The binder covers a surface of a Paenibacillus diguanylate cyclase made of β-strands, neighboring loops and the start of a helix.

Target sequence: MNEQPNKRRFFRLKLQRPLGAELRMVGVHDSHTVTRTMKTALLDLSAGGARFIATGPLPDEKHLLVELRFTALGRDYKPLGVIVRTVDTGGHPQYCAQFSLDEQDTATLASVINQLSIKLRRSPVLSSCSFVPEEELEGLGPF

Starting binder, a helical miniprotein of 75 residues: NKEKEKIEEAEMLIDILEGLVKLLAETDDKEEIKRLMKQFKQLKKKVEKLTDNPYIKEKLKKIEDIAKIVEKKKQ

The two are predicted to dock like this:
């Protein structure tokens, strides 16, 4: 994705403790080879998208549509997005999703991300968020 | 090259609209239905702004007709 000069970007929060999210693939039927939902772990998050670790490979489809459901500061969010990039790490697959949100939902998500960034300076995890439990971190591999 | 890029973006948005219709068909939650229809309408307008290509307009009309049928069944 090419960046235009002077175009405003969303603040991107890097998450030292990954934020757990349930990924739901839209329009994919359940089968023995493809599960419609899976657990993921968000590594960075902005109002415009997220980078995350998936627990298995996503289908190699043009414009794969997903919902990423997570809890932040006591509220549930499930932005709809399109998988736009695979990040090759040698470990568990990583993906980037670009969100498709209206202006109000974008502003709401941006606000909660800014609040989260402030609170995380005081405490590395918050019980009001769906952070990946410490006992599950090793299963994500290096990131 | 610019018109090709706009058509490709419009096709991606139409795939997203098809996905929204599938989600709409799967839920009876009134608040979720409102959310999905709001997103559908916004993306539809985005497709309309991108291009006047007749192929894209025909695809958009077809998915909009399906969305209306699905939404009506929820009422």
């Amino acid at each position: 994705m090419n960046e235009q000069p002077n175009k405003r970007r969303f603040f991107r929060l890097k998450l030292q403790r990954p934020l757990g999210a349930e990924l739901r693939m839209v329009g994919v039927h359940d089968s023995h080879t493809v599960t419609r939902t899976m657990k993921t772990a968000l590594l960075d998050l902005s109002a415009g998208g997220a980078r995350f670790i998936a627990t298995g490979p996503l289908p190699d489809e043009k414009h794969l549509l997903v919902e990423l459901r997570f809890t932040a500061l006591g509220r549930d969010y499930k932005p709809l997005g399109v998988i736009v990039r695979t990040v090759d790490t040698g470990g568990h697959p990583q993906y980037c999703a670009q969100f498709s949100l209206d202006e109000q939902d974008t502003a709401t998500l941006a606000s909660v991300i800014n609040q989260l960034s402030i609170k995380l300076r005081r405490s590395p995890v918050l019980s009001s968020c769906s952070f990946v439990p410490e006992e599950e971190l090793e299963g994500l591999g290096p990131f | 090259n610019k018109e090709k890029e706009k058509i490709e973006e419009a096709e991606m948005l139409i795939d997203i609209l098809e996905g929204l219709v599938k989600l709409l068909a799967e839920t009876d939650d009134k608040e979720e239905i409102k959310r999905l229809m709001k997103q559908f309408k916004q993306l539809k307008k985005k497709v309309e702004k991108l291009t006047d290509n007749p192929y894209i307009k025909e695809k958009l009309k077809k998915i909009e007709d399906i969305a209306k049928i699905v939404e009506k069944k929820k009422q």

All structures and outcomes here are computational predictions, and none has been measured experimentally. Every swap is in the binder, and each mutant is compared with the working design, the best one so far.

## Mutant 1

D15A+L36Y+K45R ranks better than the start and becomes the working design. Whereas the start has no reliable placement, A15 on the binder's first helix now rests against target H63. On the second helix, Y36 grazes target E67 and R45 makes no lasting contact. Removing a charge beside H63 may help, but the swaps cannot be separated.

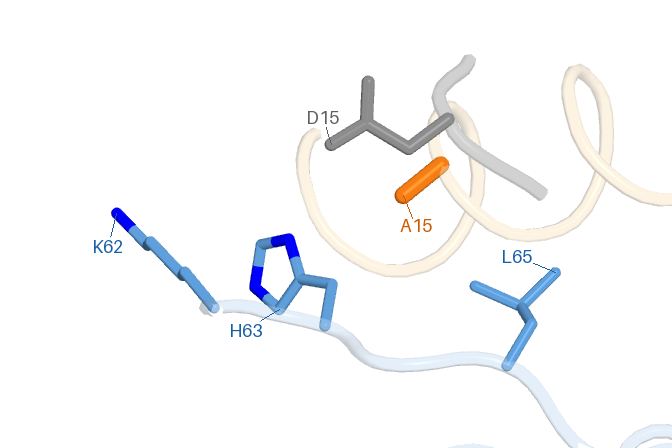
D15A near target K62, H63 and L65, with the old side chain gray, the new one orange and target residues blue. Here and below, any dashes link polar atoms that lie close in one sampled model; the text goes by what most predictions agree on, which may be fewer bonds.

## Mutant 2

G19F+R35Y+V47A is predicted to stabilize the complex and is kept. Glycine hardly reached the target, whereas F19 lies across target M25, V26, L65, V66 and L80, plausibly burying a greasy patch. Position 35 trades a salt bridge to target D105 for packing against target K78 and a hydrogen bond to its backbone. A47 stays off the interface.

The binder also shifts: its I16 moves from target S100 to L80, and its E32 pairs with target R24.

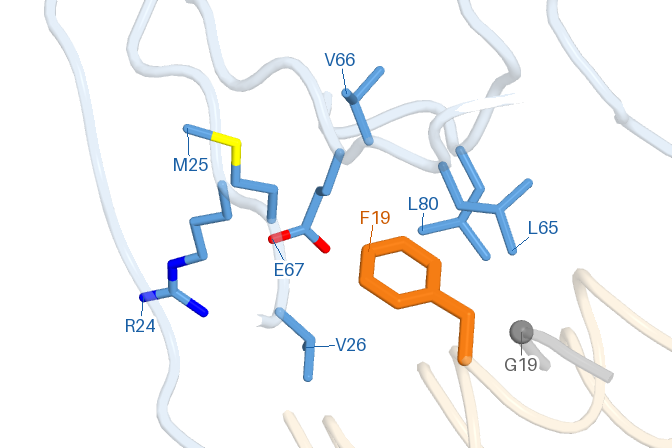
G19F among target M25, V26, L65, V66 and L80.

## Mutant 3

F19Y+K38L ranks far worse and is dropped. The mutant has no dependable pose. Tyrosine brings a hydroxyl to a nonpolar patch, and leucine cannot keep K38's salt bridge to target D105, so either could be responsible.

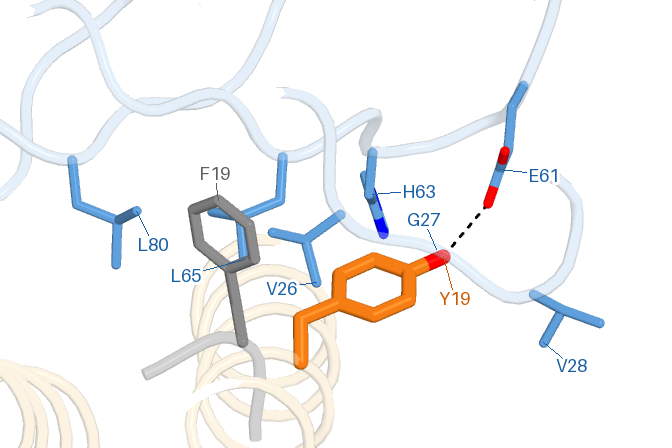
F19Y with target V26, H63, L65 and L80.

## Mutant 4

The predicted effect of F19V+K22M+Q42H is damaging, so the working design stands. V19 reaches only target V26 and L65, suggesting it is too small to cover the patch. M22 keeps target T33 but loses V26. H42 still lies against target D102, but its hydrogen bond moves from there to the backbone of L101.

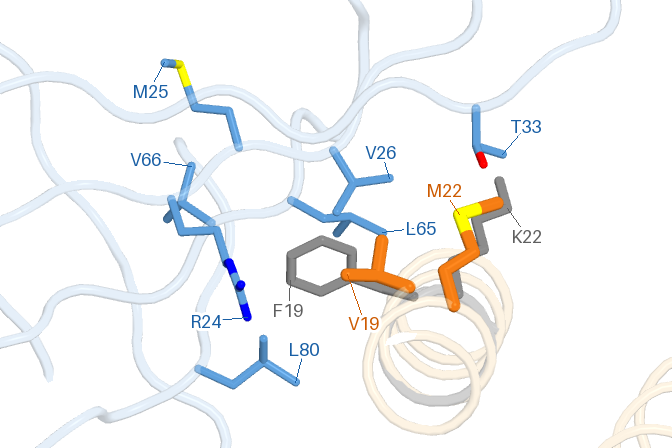
F19V+K22M near target V26, T33, L65 and L80.

## Mutant 5

E32D+Y36W is predicted to destabilize the complex greatly and is set aside. No convincing placement remains. E32 forms salt bridges with target R24, R69 and K78, which the shorter aspartate may struggle to reach. Y36 hydrogen-bonds to target R24 and E67, and tryptophan replaces its hydroxyl with a bulkier ring system.

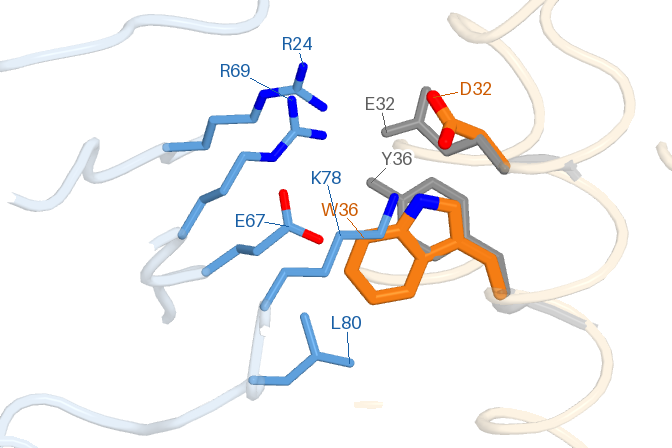
E32D+Y36W laid onto the earlier pose, beside target R24, E67, R69 and K78.

## Mutant 6

M12F+A15V+Y36F also ranks far worse and is discarded. Its docking is uncertain. Phenylalanine at 36 lacks the hydroxyl that bonds to target R24 and E67. The other swaps add bulk where M12 meets target H63 and A15 skims target L65, so crowding is another possible cause.

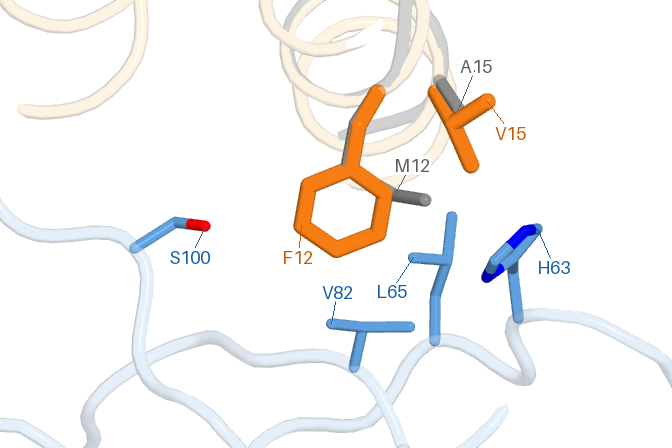
M12F+A15V laid onto the earlier pose, near target H63, L65, V82 and S100.

## Mutant 7

I16L is predicted to be advantageous and joins the working design. The side chain's packing moves from target L80 to L65. Both residues are equally large and nonpolar, so shape is the likely explanation: leucine branches farther from the backbone and generally suits a helix better. An unfavorable approach between binder E32 and target E67 also disappears.

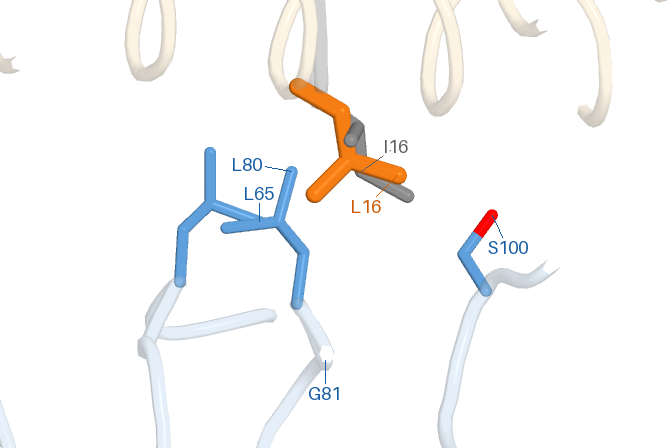
I16L beside target L65, L80, G81 and S100.

## Mutant 8

With L16T+L20F the design ranks far worse, and neither swap is kept. The model no longer settles on a pose. Threonine is smaller and more polar than the leucine touching target L65, while phenylalanine may be too large for L20's place against target L80.

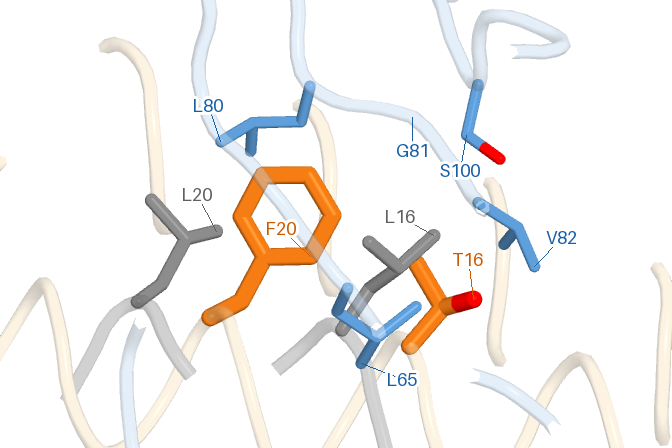
L16T+L20F near target L65, L80 and V82.

## Mutant 9

F19Y+Y36D is predicted to be severely damaging and is rejected. The binder's position again becomes unreliable. Besides adding a hydroxyl at 19, this mutant replaces Y36's ring and hydrogen bonds with a negative charge near target E67, which would be expected to repel it.

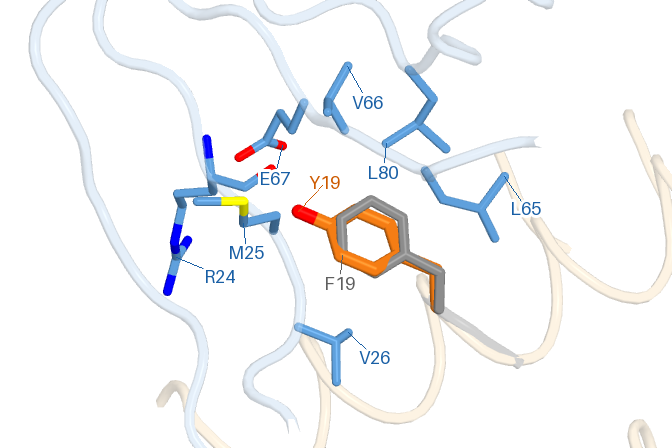
F19Y laid onto the earlier pose, among target M25, V26, L65, E67 and L80.

## Mutant 10

F19L+E32N ranks far below the working design, which is unchanged. No trustworthy pose emerges. Leucine is nonpolar but lacks the broad face of F19, and neutral asparagine cannot keep E32's salt bridges to target R69 and K78. Since valine at 19 retained a pose, the lost charge may matter considerably.

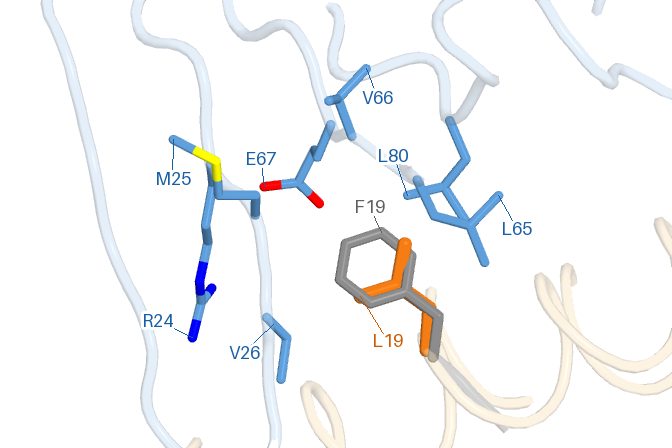
F19L among target M25, V26, L65, V66 and L80.

## Mutant 11

Y35Q is predicted to destabilize the complex, so tyrosine stays. Q35 hydrogen-bonds to target K78, but the ring's packing and its bond to that residue's backbone are gone. Binder Q39 also loses a hydrogen bond to target D105 and leans on L80. This lone swap suggests that a polar partner for K78 is insufficient, perhaps because lysine's long hydrocarbon stem favors a ring beside it.

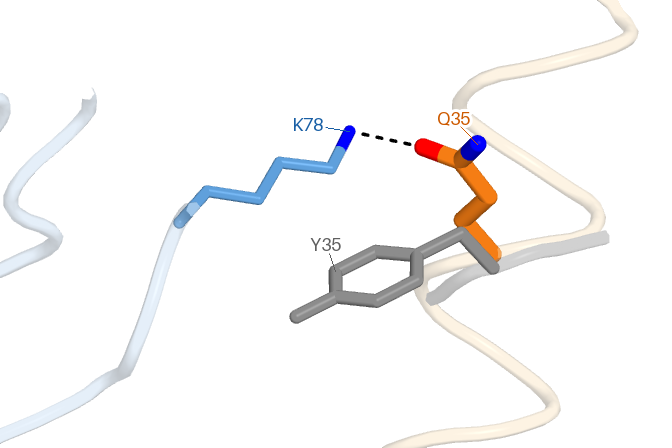
Y35Q beside target K78.

## Mutant 12

A15L+E32Q+L43A ranks far worse and is not carried forward. It lacks a reliable placement. Glutamine matches E32's length but not the charge that attracts target R69 and K78. A15 only brushes target L65, and L43 target L80 and S100, but changing their sizes could still disturb the interface or the binder's fold.

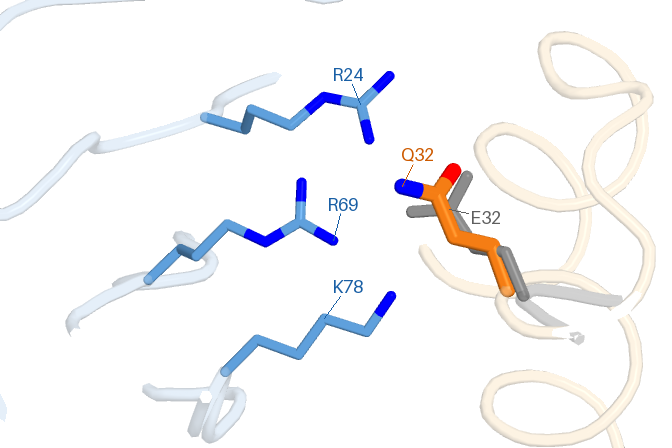
E32Q laid onto the earlier pose, near target R24, R69 and K78.

## Mutant 13

For L13K+L16A+F19Y, the prediction is strong destabilization, and the working design stays. The pose is once more uncertain. Alanine shortens the side chain meeting target L65, tyrosine adds polarity at the same patch, and lysine puts a charge where L13 grazes target S100. Tyrosine at 19 fares badly each time, though never as the only swap.

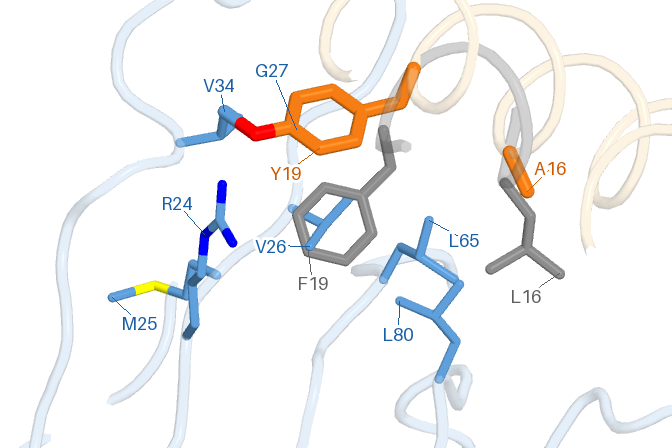
L16A+F19Y with target M25, V26, L65 and L80.

## Mutant 14

K22L+Q42N ranks better and becomes the working design. K22 touched target V26 and T33, whereas L22 lies along target T33, V34 and T35, whose methyl groups plausibly suit a nonpolar neighbor. N42 keeps glutamine's packing and hydrogen bond with target D102, and binder Y36 gains contact with target K78. The clearer change is at 22, but neither swap is tested alone.

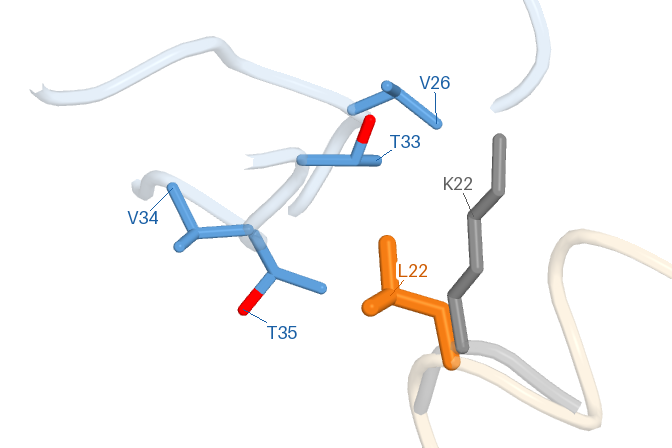
K22L alongside target V26, T33, V34 and T35.

## Mutant 15

L16R+L22K is predicted to be highly damaging and is dropped. R16 still meets target L65 and adds a hydrogen bond to S100, while K22 returns to target V26 and T33. Binder M12, F19 and L23 lose contact with target V82, E67 and R24, respectively. The new bond probably cannot offset a charge on the nonpolar patch together with the loss of L22.

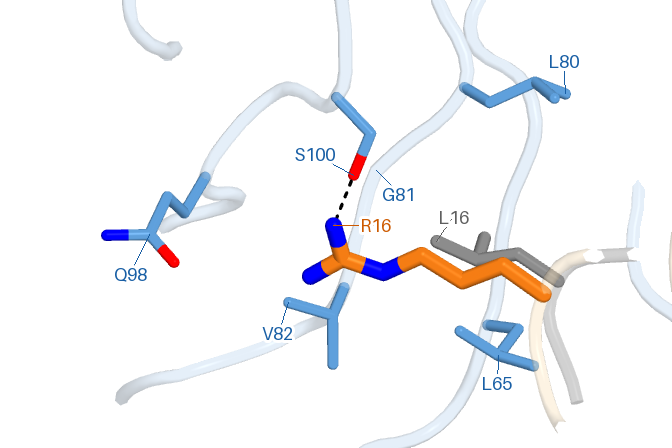
L16R near target L65, L80, V82 and S100.

## Mutant 16

E11K+L17Q+E71L+K73L is predicted to be advantageous and is adopted. None of these positions, on the first and third helices, holds a steady target contact before or after. Elsewhere, binder K38 gains a hydrogen bond to target Q104, and Q39 gains bonds to target D102 as N42 loses its own. The effect is presumably indirect, and the contacts do not reveal which swap matters.

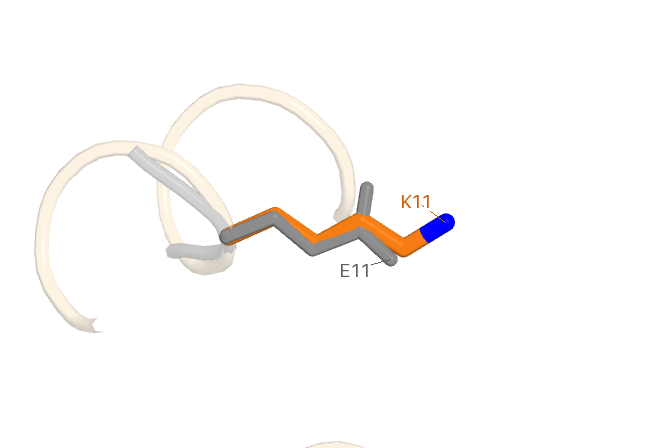
E11K, with no target residue close enough to draw.

## Mutant 17

F19W+L22V+L43Y+K46Y ranks far worse and is left behind. The model cannot place it with confidence. Tryptophan may overfill F19's site, and valine may fall short of target T33, V34 and T35. The tyrosines add rings where L43 and K46 only skim target S100 and L101.

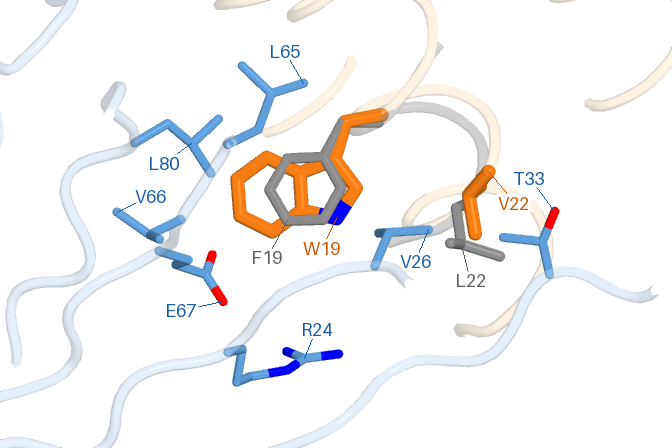
F19W+L22V near target V26, T33, L65 and L80.

## The final design

The best design overall is mutant 16, which accumulates the swaps of mutants 1, 2, 7, 14 and 16. It ranks far better than the start, and its predicted interface is confident.

Final sequence: NKEKEKIEEAKMLIALQEFLVLLLAETDDKEEIKYYMKQFKNLKRKAEKLTDNPYIKEKLKKIEDIAKIVLKLKQ

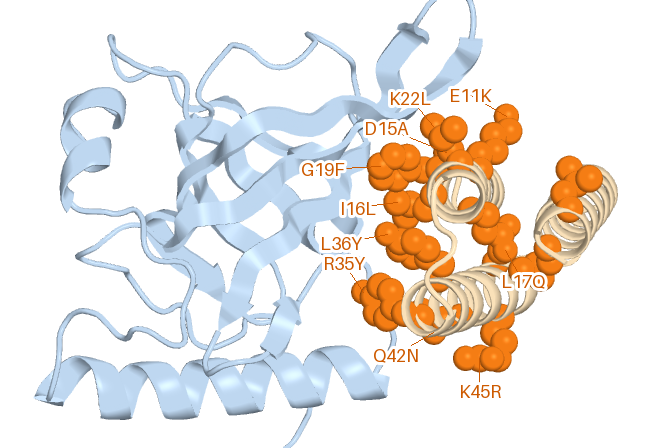
The final complex, with the target pale blue, the binder pale orange and side chains that differ from the start as orange spheres.

## What the target wants

The predictions favor a nonpolar first helix over the target's strands. Binder F19 covers the patch around target V26, L65 and L80, supported by L16 and L20. M12 meets target H63 and V82, and L22 follows target T33 to T35. Nearby, binder E26 pairs with target R24 and hydrogen-bonds to T35.

On the second helix, they favor glutamate at 32 and tyrosine at 35 against target K78, with tyrosine at 36 bonding to target E67. Binder K38 and Q39 supply charged and polar partners for target D102, Q104 and D105.

The predictions argue against small, polar or charged residues at 16, anything tried in place of phenylalanine at 19, shortening or neutralizing E32, and replacing either tyrosine. Only leucine over isoleucine at 16 and tyrosine over glutamine at 35 rest on single swaps; the other preferences are inferred from combined changes and modelled contacts.